Biochemist: Which surface does this minibinder cover? The target is a TerB family tellurite resistance protein from Cytophagales.

Target sequence: MKFENRDIFEQIGTLFYAIAAEQHVKPLEVAELKMLISRDWLPRNLDQTKSFVSDETHFILTTLDTLQAAETPARAAFNQFVGFYKLHPEVFTSDLTQRILDTARDITRIFRADNPLDNANLVALKALFSPENVNS

Starting binder, 77 residues: MESFEEILERIEAFLEDEDDKRLVRALIKMVREEEKGEVTLSQILQAAEIFRDFVRPEGEVDDLLTRLIRKVRAEMQ

Structural biologist: Binder helices 2 and 3 cover the target's helical stretch from P27 to R39, around M35, and reach the loop beyond. Every structure and binding outcome here is computed rather than measured.

Biochemist: With the starting design as the reference, would L23M with M76R be expected to raise or lower binding?

Structural biologist: Lower it, most likely. In helix 2, methionine keeps leucine's contacts with target L28, A31 and M35 but loses E32. Position 76, in helix 4, only grazes the target either way, so I suspect the lost packing, though neither mutation is isolated.

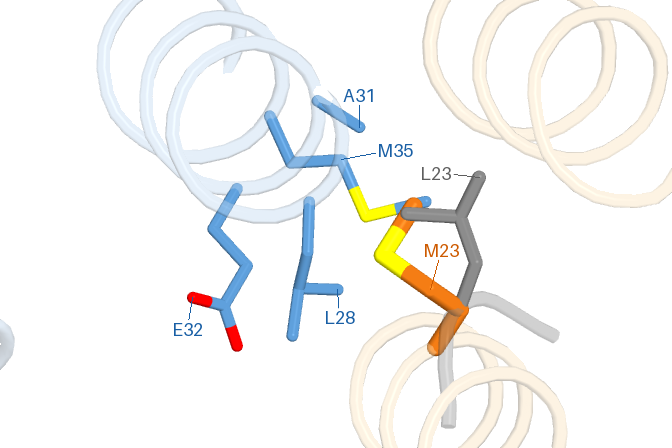
L23M beside target L28, A31, E32 and M35, with the old side chain gray, the new one orange and target residues blue. Each close-up shows one of several predicted models, with close polar atoms joined by dashes; the text goes by what most predictions agree on, which may be fewer bonds.

Biochemist: Should A26I be considered a downgrade?

Structural biologist: Yes, a predicted downgrade. This helix 2 alanine just brushes target M35. Branched isoleucine may be too bulky there, but the design has no reliable pose to confirm that.

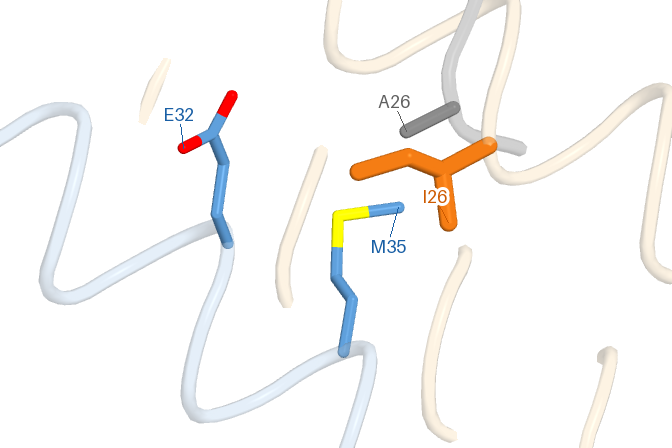
A26I beside target E32 and M35.

Biochemist: What is the expected outcome of L23A, L27M, T40I and F54H?

Structural biologist: Likely much impaired, with no dependable pose. In the reference, binder L23 and F54 both cover target L28 and A31, loop residue T40 meets target R44, and L27 skims target M35. Shrinking L23 and making F54 more polar could strip that hydrophobic cover.

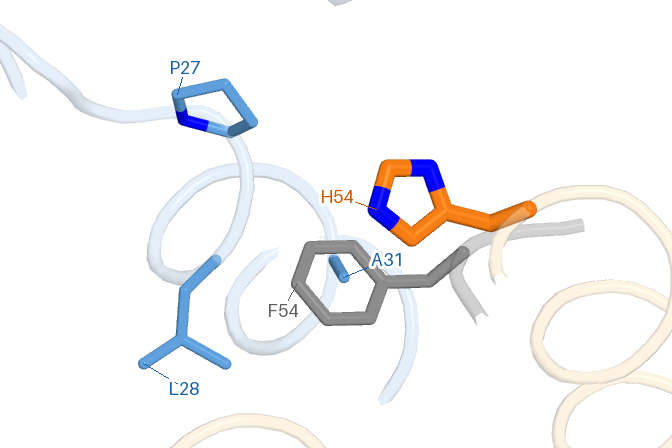
F54H, laid onto the reference pose, with target P27, L28 and A31.

Biochemist: Before I order A47L, does it hurt binding?

Structural biologist: Yes, predicted binding suffers badly. A47, in helix 3, sits against target M35. The mutant's placement is uncertain, but I infer that there is room for a methyl group and little more.

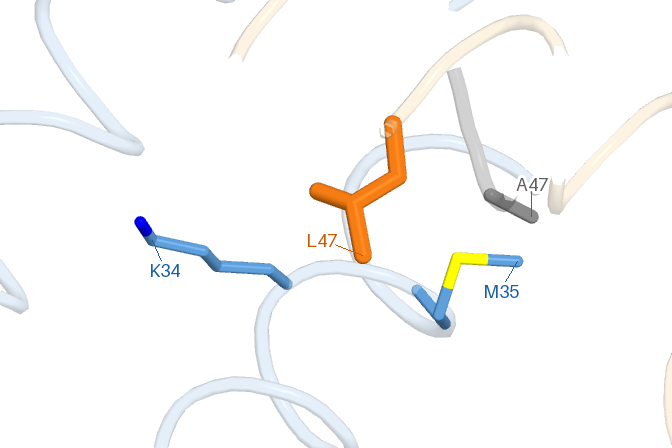
A47L beside target K34 and M35.

Biochemist: Is V39L with Q46L likely to hurt the interaction?

Structural biologist: No, it should help, and this design becomes the reference. Loop position 39 still rests on target R39. In helix 3, position 46 keeps target S38 and trades V53 for L61. Leucine plausibly suits those nonpolar neighbours better than glutamine, though either mutation could supply the gain.

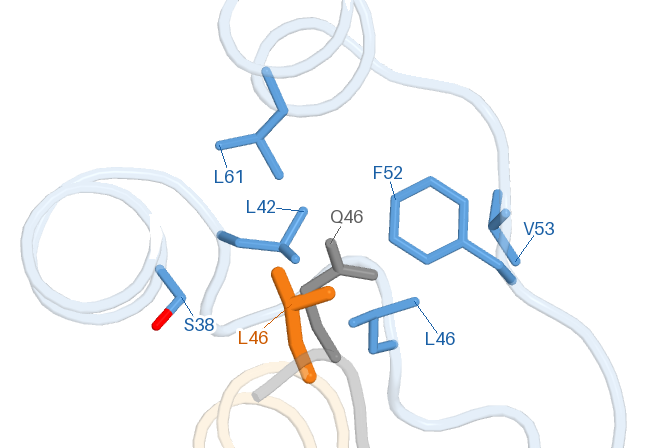
Q46L among target S38, L42, L46, F52, V53 and L61.

Biochemist: Would L23I, E33F, L46Y and F54Y make the binder better?

Structural biologist: Probably not; it looks far worse, with no trustworthy pose. Phenylalanine cannot keep binder E33's salt bridge to target R39, and the other mutations reshape hydrophobic contacts with target L28, A31 and L61. Their effects cannot be separated.

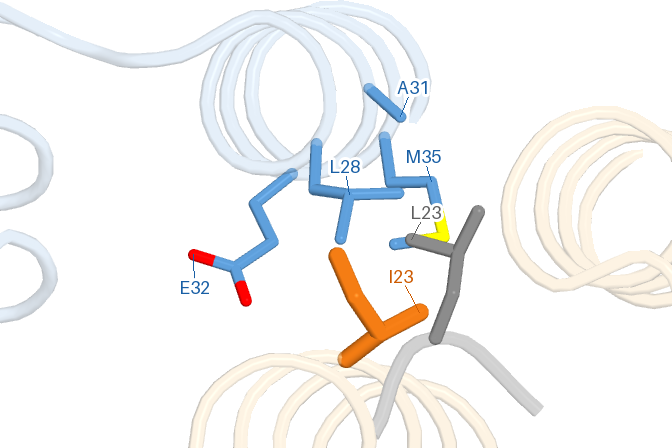
L23I beside target L28, A31, E32 and M35.

Biochemist: Would R22V, L23T, E33D and M76H raise or lower binding?

Structural biologist: Lower it sharply, the prediction says, and the pose is unresolved. Valine cannot replace binder R22's salt bridge to target E32, threonine offers less nonpolar surface than L23, and aspartate may fall short of target R39. Binder M76 has no stable contact to lose.

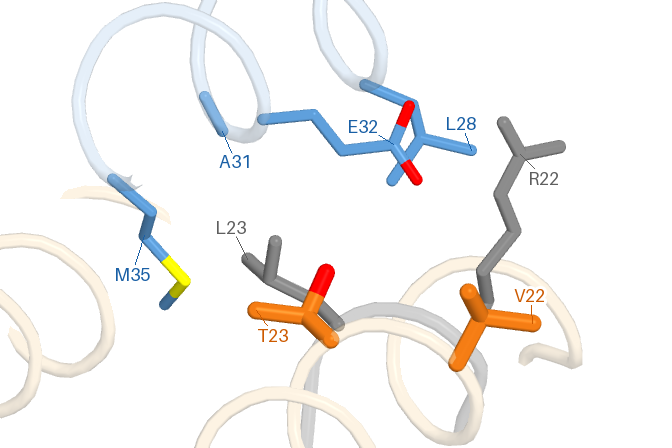
L23T and R22V, laid onto the reference pose, with target L28, A31, E32 and M35.

Biochemist: Is Q43H a downgrade from the reference?

Structural biologist: No, a large predicted upgrade, and it carries forward. In helix 3, glutamine hydrogen-bonds to the backbone of target S38 and R39 and touches L42. Histidine keeps the S38 bond and lies against both R39 and L42, while binder M30 gains contact with target M35. The ring probably helps by combining a hydrogen bond with a flat packing surface.

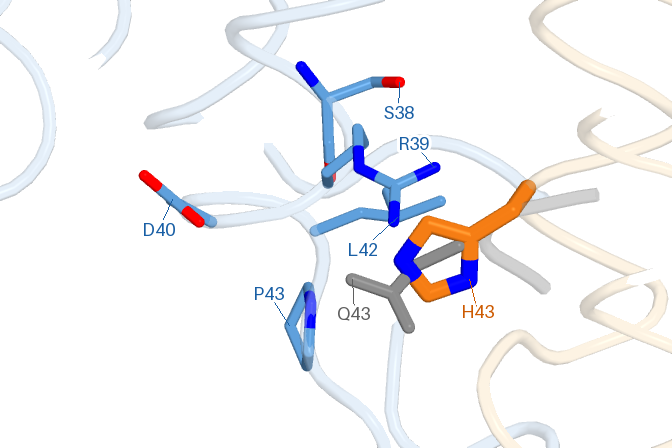
Q43H among target S38, R39, D40, L42 and P43.

Biochemist: Give me the expected outcome of E33Y with L46Q.

Structural biologist: Likely severely impaired, without a credible pose. Tyrosine removes the charge that pairs with target R39, and glutamine puts an amide where leucine meets target V53 and L61. Either could be costly.

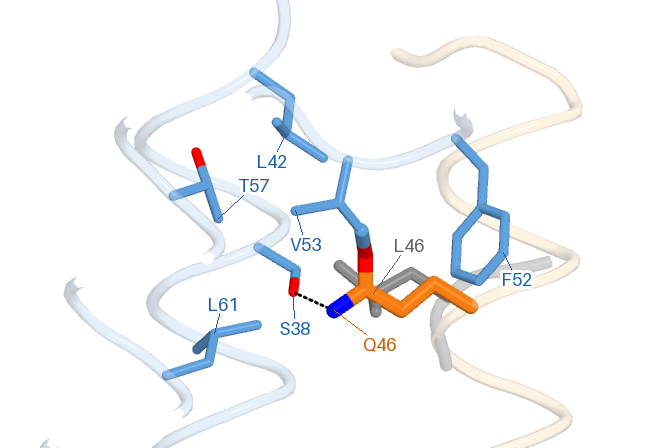
L46Q among target S38, L42, F52, V53, T57 and L61.

Biochemist: Before L39V, H43Q, E49R and A74E go on the order sheet, do they hurt?

Structural biologist: Yes, modelled binding suffers greatly. Valine loses target R39, glutamine returns to its earlier backbone bonds, and binder M30 leaves target M35. Binder positions 49 and 74 have little or no contact either way. Since Q43H alone helps so much, its reversal is my main suspect.

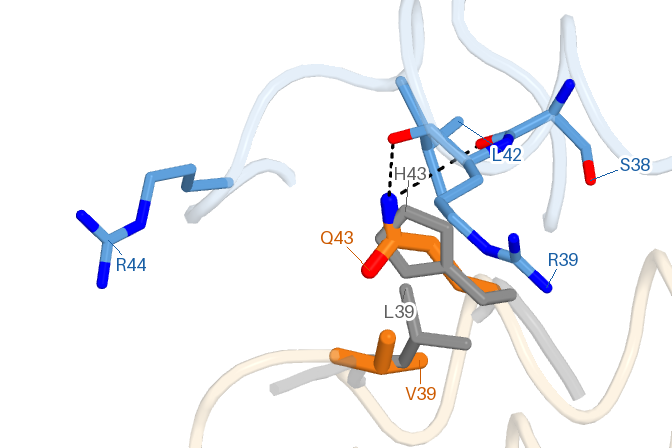
H43Q and L39V with target S38, R39, L42 and R44.

Biochemist: Is S42N likely to hurt the interaction?

Structural biologist: No, it probably stays the same, so the reference stands. This helix 3 serine grazes target L42, whereas asparagine rests on target L46, a contact that brings no evident benefit.

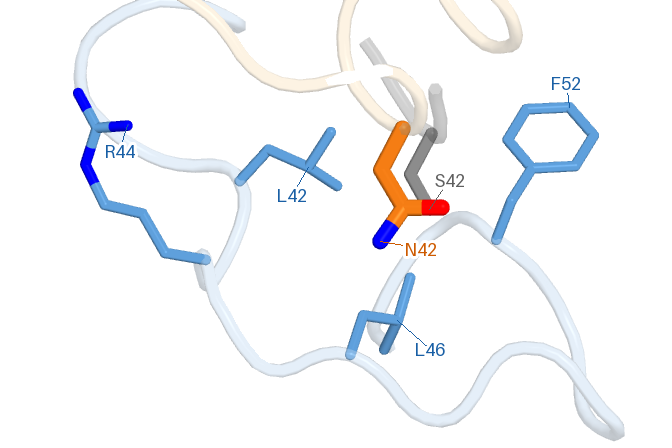
S42N with target L42, R44, L46 and F52.

Biochemist: Would L39Y, L46F, F51L and R73E improve the binder?

Structural biologist: Probably not; it looks worse. Tyrosine still touches target R39, and phenylalanine adds target S38 and L42 to V53 and L61. Binder position 51 still skims target M35, and 73 stays clear. However, binder E33 loses its salt bridge, which may outweigh the added packing.

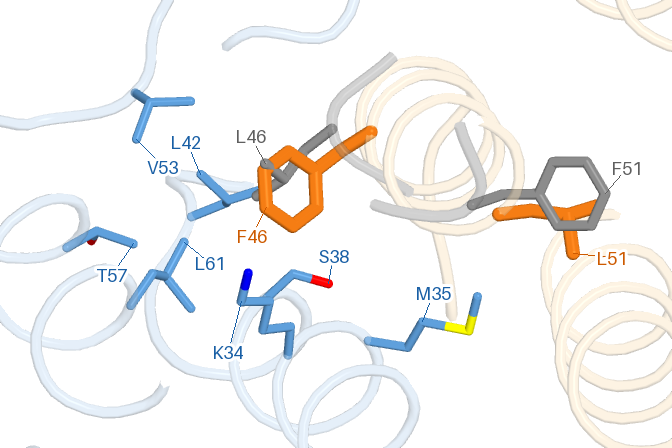
L46F and F51L with target K34, M35, S38, L42, V53, T57 and L61.

Biochemist: Should R22L with L46I raise or lower binding?

Structural biologist: Lower it greatly, by prediction. Leucine at 22 loses the salt bridge to target E32 and most contact with L28. Isoleucine at 46 keeps target V53 but exchanges L61 for L42. Both charge pairing and side-chain shape may matter.

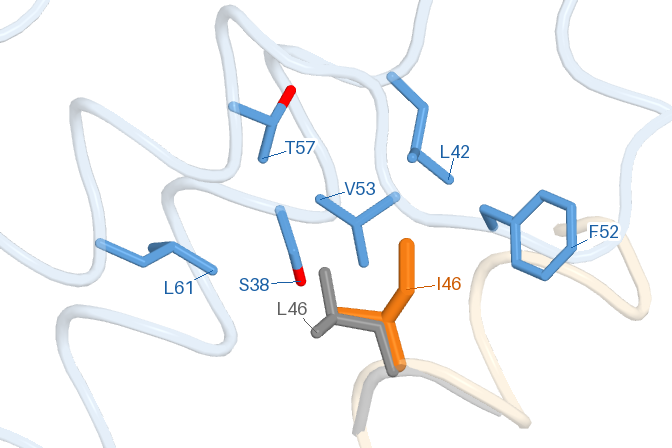
L46I among target S38, L42, F52, V53, T57 and L61.

Biochemist: Do M30F, T40G, S42N and T66E amount to a downgrade?

Structural biologist: No, a predicted upgrade, and all four enter the reference. In helix 2, phenylalanine spans target M35 and R39, where methionine meets only M35. Glycine largely gives up target R44, while asparagine now touches target R44 and F52 and hydrogen-bonds to the P43 backbone. Binder position 66 stays off the interface.

Elsewhere, binder H43 adds a backbone bond to target L42, and binder A26 replaces L23 against target M35. Since S42N alone looks neutral, glycine may let it settle differently, but no single mutation can take the credit.

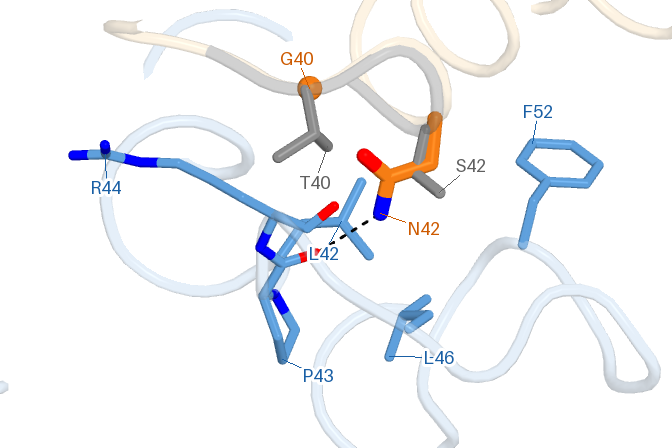
S42N and T40G with target L42, P43, R44, L46 and F52.

Biochemist: What outcome is expected for F30M, L39V, N42S and H43K?

Structural biologist: Likely heavily impaired, with no convincing pose. The reversions shrink side chains that touch target M35, R39 and the loop beyond. Lysine also replaces histidine's ring with a flexible positive charge, which target R39 and R44 may repel.

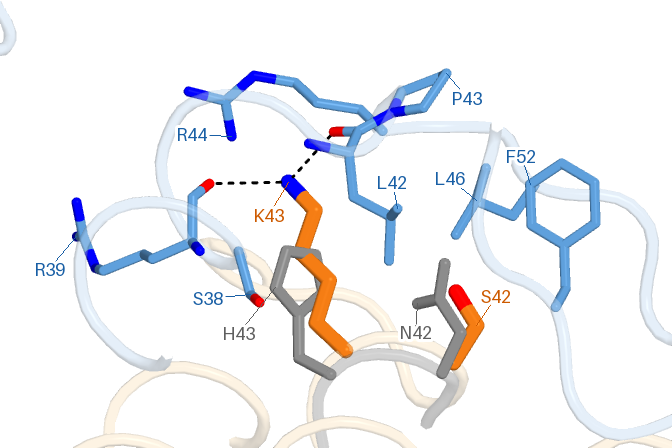
H43K and N42S with target S38, R39, L42, P43, R44, L46 and F52.

Biochemist: Before I order L45P, does it hurt binding?

Structural biologist: Yes, computed binding suffers. Both residues touch target F52, but contacts shift elsewhere, including loss of binder E33's salt bridge. Proline lacks a backbone NH and may distort helix 3.

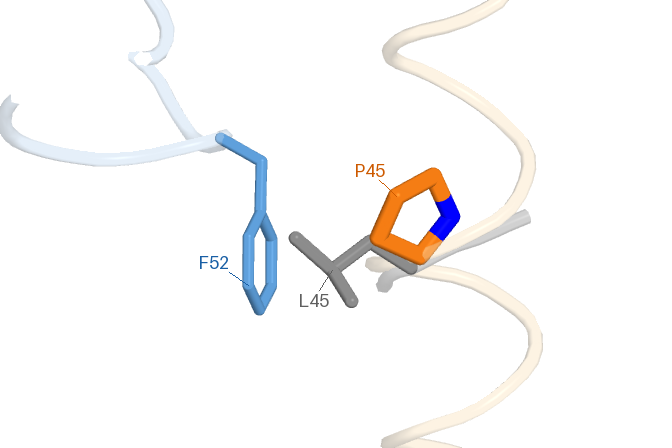
L45P beside target F52.

Biochemist: Would F30M, A47R, E49Y and F54W make the binder better?

Structural biologist: Probably not; it looks much worse, and its placement is unreliable. Arginine may crowd target M35, as leucine at 47 seems to, while F30M removes a ring from that patch. Tryptophan adds bulk by target P27 and L28, and tyrosine replaces a glutamate that hardly reaches target F52.

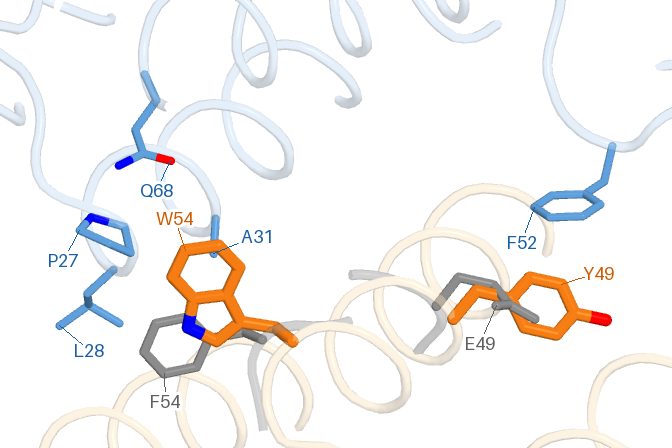
F54W and E49Y, laid onto the reference pose, with target P27, L28, A31, F52 and Q68.

Biochemist: Which design comes out best overall?

Structural biologist: The one carrying M30F, V39L, T40G, S42N, Q43H, Q46L and T66E. Its predicted binding is far better than the start's, and its interface is confidently modelled.

Final sequence: MESFEEILERIEAFLEDEDDKRLVRALIKFVREEEKGELGLNHILLAAEIFRDFVRPEGEVDDLLERLIRKVRAEMQ

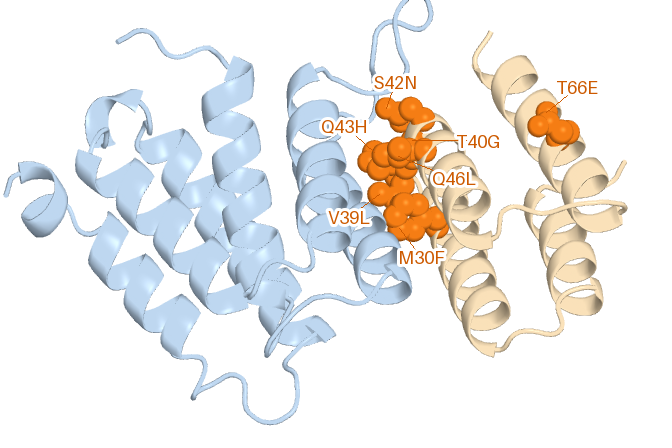
The final complex, with the target pale blue, the binder pale orange and side chains that differ from the start as orange spheres.

Biochemist: What does this target want from a binder?

Structural biologist: The predictions favor closely fitted nonpolar cover for its helix: small binder A26 and A47 with larger F30 and I50 around target M35, and binder L23 and F54 over target P27, L28 and A31. Binder R22 and E33 flank this patch with salt bridges to target E32 and R39.

Toward the target's loop, they favor packing combined with backbone hydrogen bonds. Binder H43 has the clearest support, while F30, L39, G40, N42 and L46 gain only in combinations, with L46 lying against target V53 and L61. The predictions argue against bulk at binder positions 26 and 47, proline at 45 and, less directly, losing either salt bridge or replacing L23, L46 or F54.